Q: The target is RNA pyrophosphohydrolase from Gammaproteobacteria, with this sequence: MVDADGFRPNVGIILANPHGQVLWARRIGGQDAWQFPQGGINADETPEEALFRELHEEVGLLPESVRVLATTRGWLHYRLPKRLRRNNSSPGFKGQKQKWFLLELVGDEGAIAFDCGHKPEFDHWRWVSYWYPVRQVVDFKREVYRRALKELALHLPVSASA

The starting minibinder is: PETVDELRERVERLVRALQEERRAGLAPVSIIDEDGETMDYNYRRLIPVGKIILMILADPEPDYDAAESLAEQMEASVRRRRALR

The two are predicted to dock like this:
Amino acid sequence: MVDADGFRPNVGIILANPHGQVLWARRIGGQDAWQFPQGGINADETPEEALFRELHEEVGLLPESVRVLATTRGWLHYRLPKRLRRNNSSPGFKGQKQKWFLLELVGDEGAIAFDCGHKPEFDHWRWVSYWYPVRQVVDFKREVYRRALKELALHLPVSASA
Amino acid sequence: PETVDELRERVERLVRALQEERRAGLAPVSIIDEDGETMDYNYRRLIPVGKIILMILADPEPDYDAAESLAEQMEASVRRRRALR
């Protein structure tokens, strides 16, 4: 799973509603830590296969509930702090590399559920403005979020009527 | 160099121009870019990008480089749309 440069492949999910807001989810564990849904890509999966598996497991949504609008063109890397890396071989493992997907919710938001996998990752969600996550995510993910949201902004299908 | 206020005003003018195109009923334009991806050069997509830029610039500590980069991309898209009409 770790590549030659020490990074594990991962997908990130930016789920937008028709108003241009994005899903922001609180991690279980009482730390008031909010993030976009994300998950590892298995050795035999494409990034898109991993996307739909993670979408269902973590957010409870089936492929027909969303439209894929865009993906980041390459990998965006972040390094994990040393305290978060001690469970892996230390010389080779550096962090995660992510491919980000911008999705449009076309189904009912009432279908969002966190209990469709084995164990929930999140316990609460809300819609936030598109750029809010860049300011609020944990610091070691901030540049990846900034680059992903900047790259994907031109693909956001927001109603112009407002 | 362009200030935050100057960039904001430039983006505001562009949003207003796109809103006028929408009110005038000008048809949306989509093209396939160099990588084979569909680009939607219409007010339905570009007005929201402009609003995102303005949101970035309204932050007490604005990310000027991100706003400027998006504004350049927005302007390039508008110029390409105008050339295709």

A: All structures and shifts in binding here are computed predictions, unconfirmed by measurement.

Q: What does I56→G do? Binder I56, in helix 2, rests against target W131.

A: The variant is a far poorer predicted binder than the start, which remains the working design. No reliable complex emerges. Glycine has no side chain, so it probably loses the nonpolar contact with the tryptophan and may also loosen the helix.

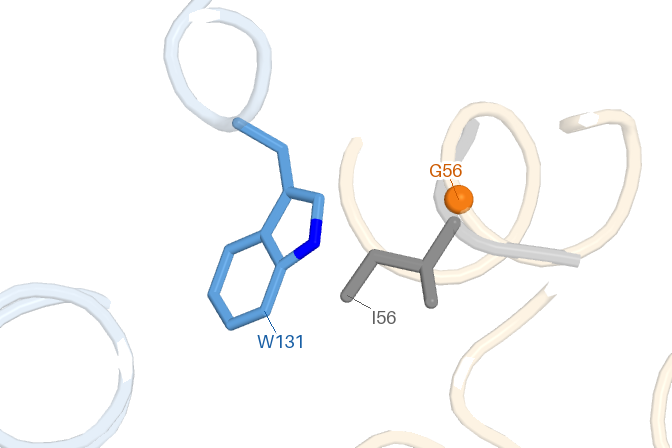
I56→G is overlaid on the earlier pose near target W131, with the old side chain gray, the new residue orange and target residues blue. In every panel, a dashed line is a polar contact in that particular model; the text counts only contacts that most of the models share.

Q: Binder D63, in a loop, lies against target R146 and forms a salt bridge with it. What about D63→P?

A: It is predicted to be strongly deleterious, so D63 stays. The model cannot place this binder with confidence. Proline removes the charge and restricts the loop's backbone, and either could be responsible.

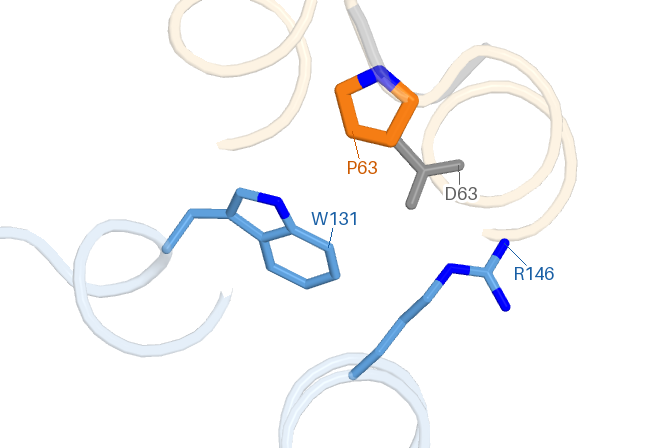
D63→P is overlaid on the earlier pose beside target W131 and R146.

Q: In binder helix 2, M55 touches target S129 and W131. How does M55→D fare?

A: The modelled interaction gets much stronger, and D55 enters the working design. The aspartate trades those contacts for a salt bridge to target R135. That arginine already pairs with binder D59 in the starting design, and it seems to welcome a second acidic partner.

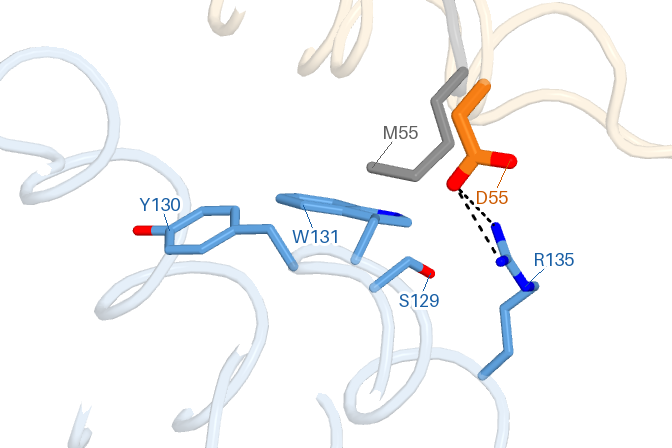
M55→D is shown with target S129, Y130, W131 and R135.

Q: And R44→K, where the binder's helix 2 arginine leans on target V158?

A: That is predicted to be neutral, and R44 is kept. Lysine also reaches V158, presumably because both side chains have a long hydrocarbon stem to lay against a valine.

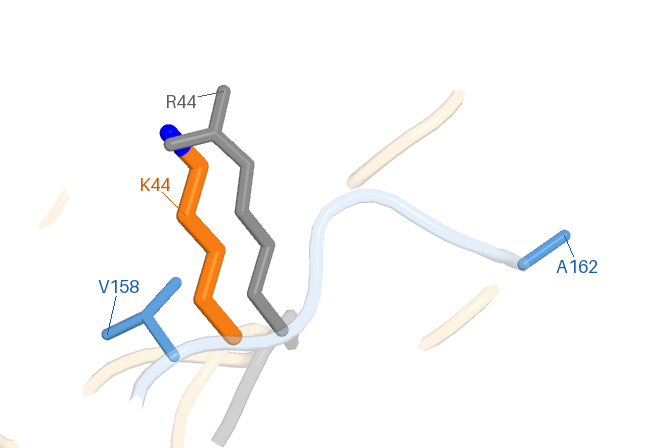
R44→K appears beside target V158 and A162.

Q: What happens with D55→R, at the binder aspartate paired with target R135?

A: The variant is far less likely to bind, by the model, so D55 remains. It has no dependable bound arrangement. A positive charge beside R135 probably turns attraction into repulsion.

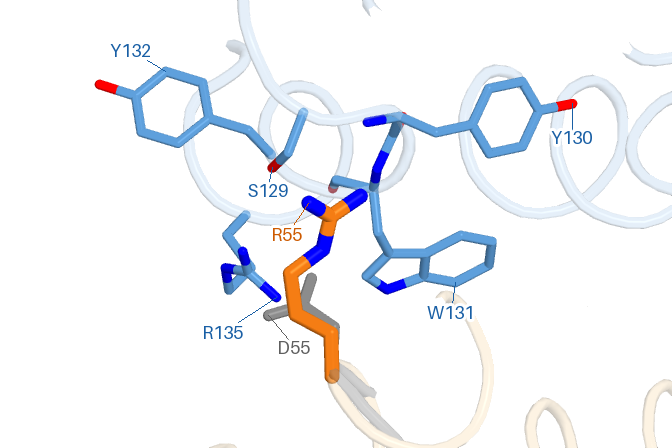
D55→R is overlaid on the earlier pose among target S129, Y130, W131, Y132 and R135.

Q: Binder Y41, in helix 2, has no consistent contact with the target. What comes of Y41→Q?

A: It is a better predicted binder, and Q41 is carried forward. The glutamine only grazes target V158, which is too little to explain the gain.

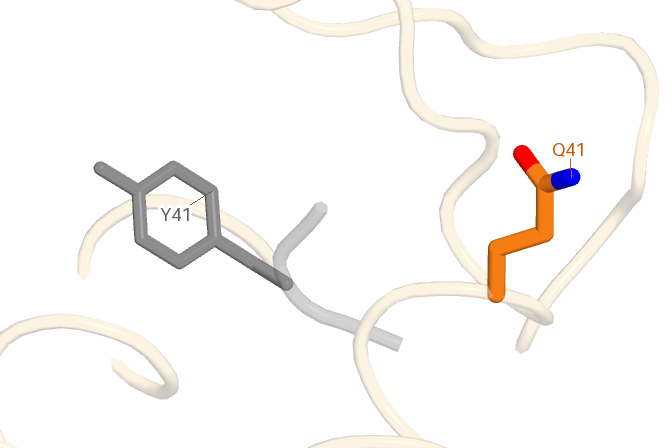
Y41→Q is shown with the old binder laid onto the new pose and no target residue near enough to draw.

Q: In the same helix, binder R45 hydrogen-bonds to the backbone of target L154 and touches target V158. What does R45→L do?

A: The modelled interaction gets much weaker, and R45 stays. Leucine still meets V158 but its side chain cannot donate a hydrogen bond, which suggests that the link to the backbone is the valuable part.

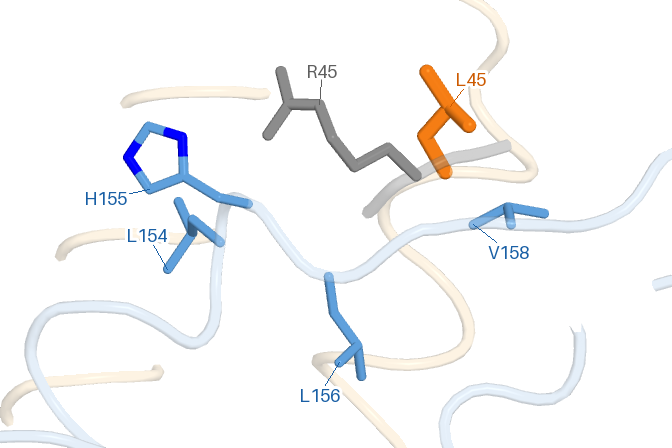
R45→L is drawn with target L154, H155, L156 and V158.

Q: Binder D55 now holds target R135 through a backbone hydrogen bond as well as the salt bridge. How about D55→G?

A: It is inferior by the score, so the aspartate is retained. Glycine makes no lasting contact with the target. Losing the charge pair is the likely cost, though the penalty is milder than for reversing the charge.

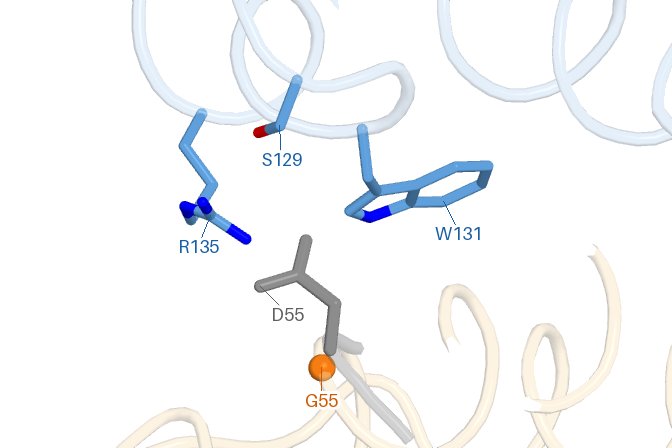
D55→G is shown near target S129, W131 and R135.

Q: Binder P48, in helix 2, just brushes target S159. What is predicted for P48→L?

A: This variant is far superior by the score and becomes the working design. Leucine settles against target G20 and L156. Other contacts appear too: binder Q41 rests on target V158, binder R44 hydrogen-bonds to target S159, and binder D59 lies against target R135. Leucine probably fills a space that proline leaves open, and removing proline may also make the helix more regular.

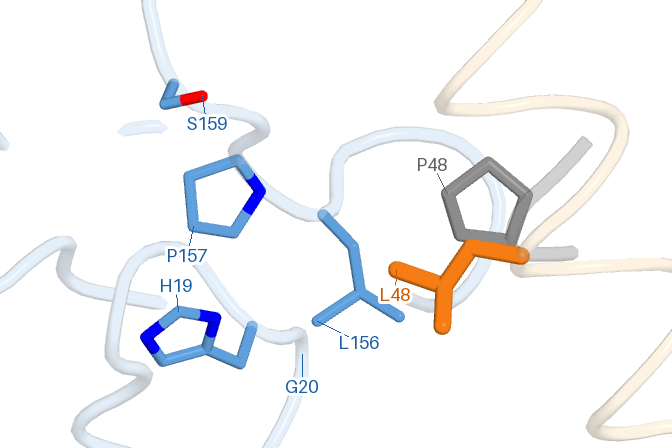
P48→L appears with target H19, G20, L156, P157 and S159.

Q: Binder Q41 now sits against target V158 and A160. Does Q41→M matter?

A: The variant is about as likely to bind, by the model, and Q41 stays. Methionine keeps only the V158 contact, and the hydrogen bond from binder R44 to target S159 disappears. Neither lost contact seems essential.

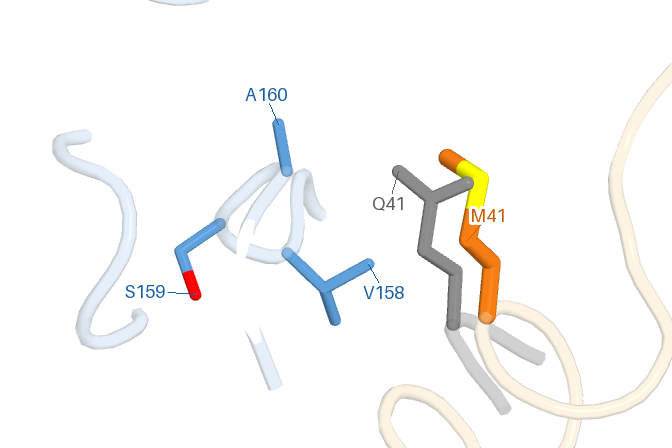
Q41→M is shown beside target V158, S159 and A160.

Q: What about L46→R? That leucine in binder helix 2 makes only glancing contact with target L154.

A: It is a poorer predicted binder, so L46 is kept. Arginine finds no stable partner on the target. So faint a contact hardly explains the loss, though a charge may be unwelcome in nonpolar surroundings.

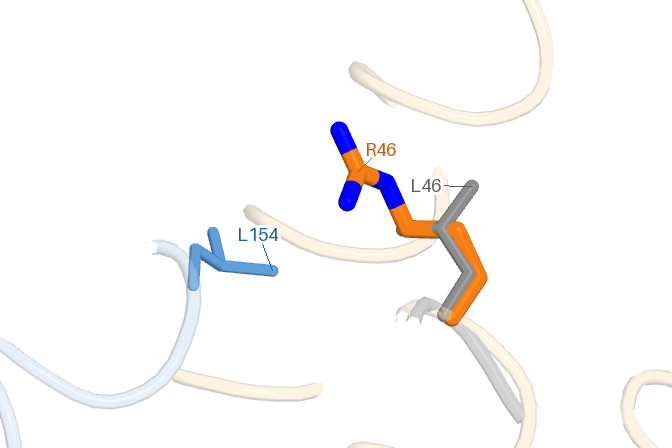
L46→R is drawn near target L154.

Q: And L46→F, replacing the same binder leucine at the edge of target L154?

A: The modelled interaction is essentially unchanged, and leucine stays. Phenylalanine has no persistent target contact either, while binder L48 picks up target H19. Comparing the two variants suggests that nonpolar character matters more at position 46 than touching L154.

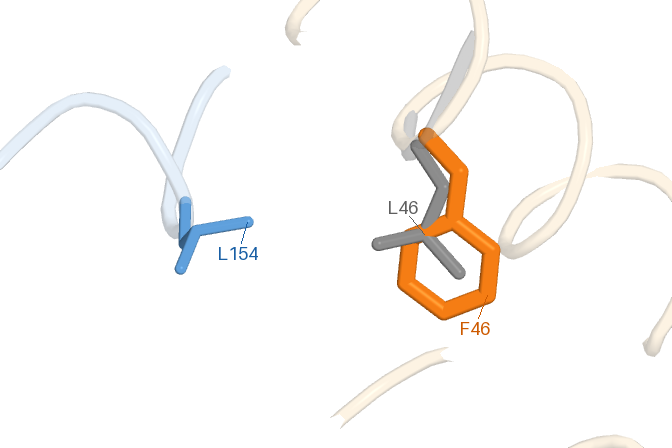
L46→F is shown with target L154.

Q: In binder helix 3, M74 lightly touches target L154. How does M74→R turn out?

A: It is predicted to be highly deleterious, and M74 remains. The model finds no convincing way to seat the binder. The light contact alone does not account for this. Arginine may bring a charge into a nonpolar part of the interface, or disturb the binder's own packing.

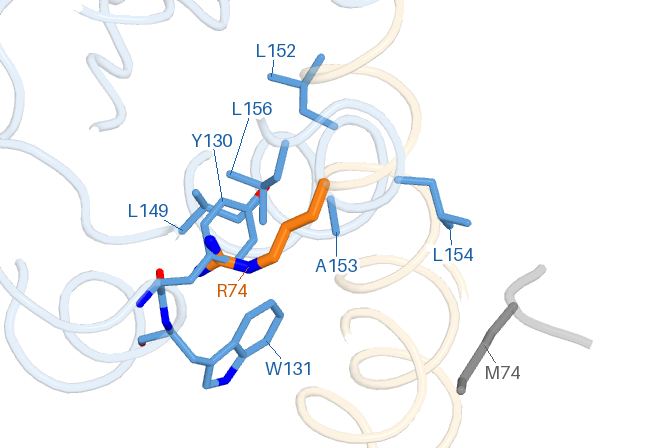
M74→R is overlaid on the earlier pose, with target residues including Y130, W131, A153 and L154.

Q: What does D55→L do, given that binder aspartate's salt bridge and backbone hydrogen bond to target R135?

A: The modelled interaction gets weaker, so D55 stays. Leucine merely skims target S129, and binder D63 no longer nestles against target R146. Methionine, arginine, glycine and leucine all trail aspartate here, which points to its negative charge as the useful feature.

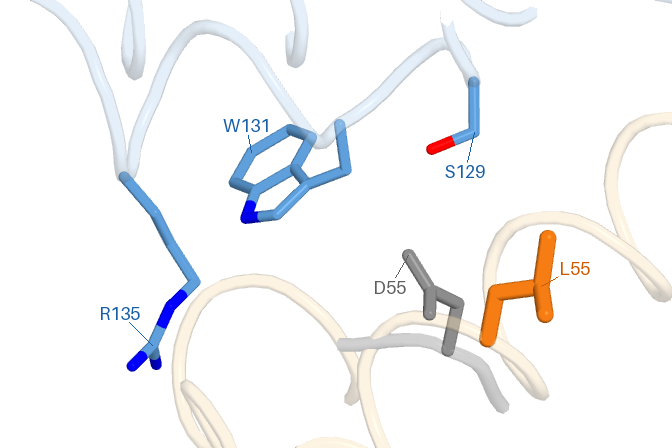
D55→L appears beside target S129, W131 and R135.

Q: Binder A66, in helix 3, sits against target W131. What follows from A66→W?

A: The variant is far inferior by the score, and alanine is retained. The tryptophan touches target W131 and K150, and binder D55 gains contact with W131. However, binder R44 loses its hydrogen bond to target S159, while binder L48 and D63 lose their close fit with target G20 and R146, respectively. The bulky ring probably shifts the binder, gaining local contacts at the expense of the wider fit.

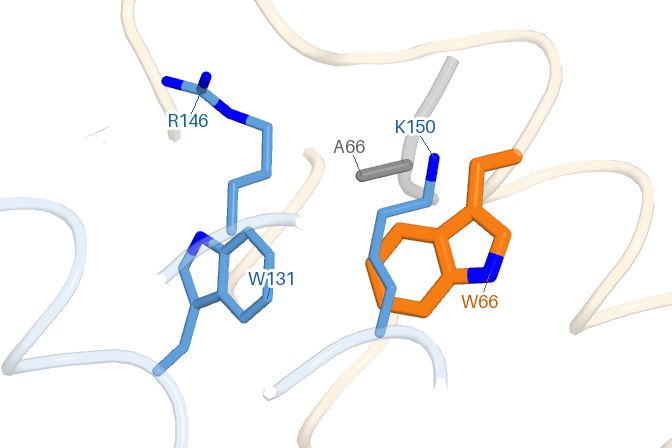
A66→W is drawn with target W131, R146 and K150.

Q: Its neighbor, binder D65, scarcely reaches target R146. What about D65→L?

A: The change is predicted to be neutral and is not adopted. Leucine has the same marginal contact. The charge at position 65 seems dispensable, perhaps because binder D63 supplies the salt bridge to R146.

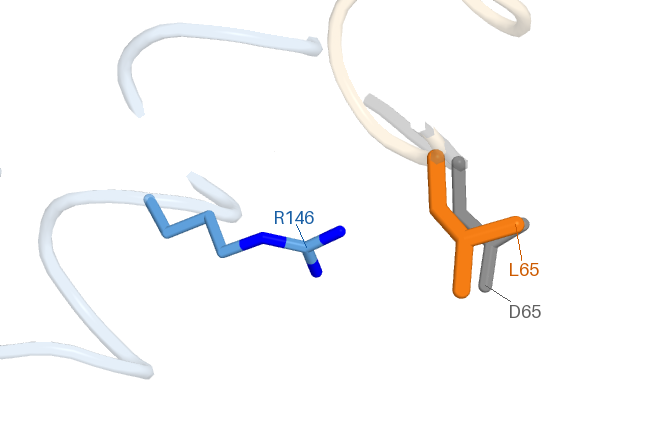
D65→L is shown near target R146.

Q: In the working design, binder R45 now hydrogen-bonds to the backbone of target L156. How does R45→F compare?

A: It is a much poorer predicted binder, so R45 is kept. No trustworthy complex is found. Like leucine, phenylalanine has no side-chain donor, which supports the idea that this position needs to hydrogen-bond to the target's backbone.

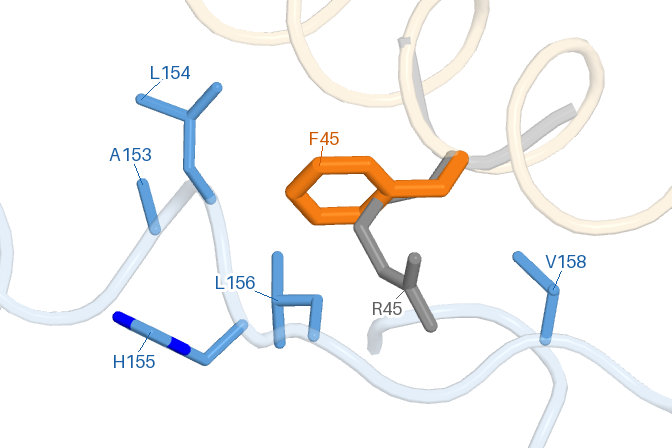
R45→F is overlaid on the earlier pose beside target A153, L154, H155, L156 and V158.

Q: What is the effect of Q41→E, at the binder glutamine resting on target V158 and A160?

A: The two are about level by the score, and Q41 stays. Glutamate keeps the V158 contact alone. Glutamine, methionine and glutamate fare alike, so this position appears to accept flexible side chains of differing polarity.

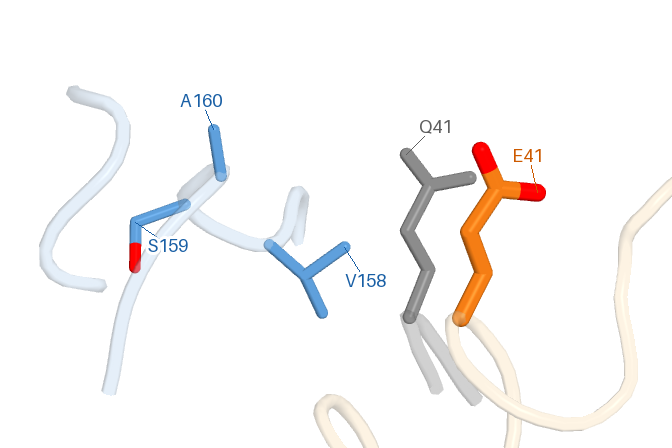
Q41→E appears with target V158, S159 and A160.

Q: Which design is best overall?

A: The working design with M55→D, Y41→Q and P48→L. It is a far better predicted binder than the start, and its interface is modelled with confidence. Its sequence is: PETVDELRERVERLVRALQEERRAGLAPVSIIDEDGETMDQNYRRLILVGKIILDILADPEPDYDAAESLAEQMEASVRRRRALR

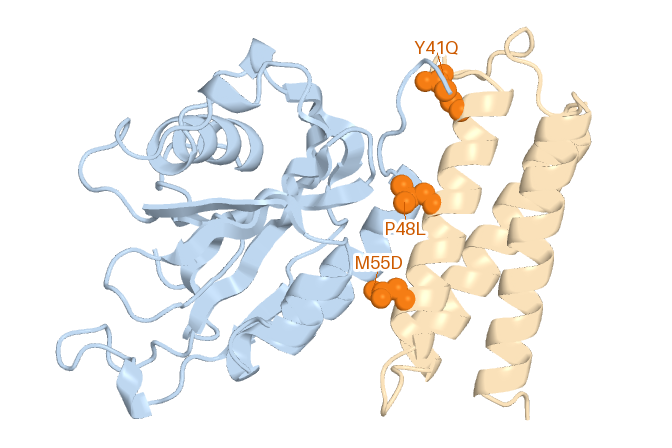
The whole final complex shows the target in pale blue and the binder in pale orange, with side chains that differ from the start as orange spheres.

Q: What does this target want from a binder?

A: The predictions favor acidic side chains facing the target's arginines: binder D55 and D59 at R135, and binder D63 at R146. They also favor a nonpolar face on helix 2, with binder L48 on target G20 and L156, and binder I56 on target W131, a ring also met by the binder's small A66. Binder V49 and Q73 touch target L154, binder I52 touches target Y130, and binder L70 touches target K150, though these positions, like D59, are never varied. At binder position 45, the model prefers an arginine that can hydrogen-bond to the target's backbone.

Binder positions 41, 44 and 65 allow some latitude, although tyrosine trails glutamine at 41, and position 46 accepts leucine or phenylalanine. The predictions argue against glycine at 56, proline at 48 or 63, a bulky ring at 66, nonpolar replacements at 45, arginine at 46 or 74, and removing or reversing the negative charge at 55.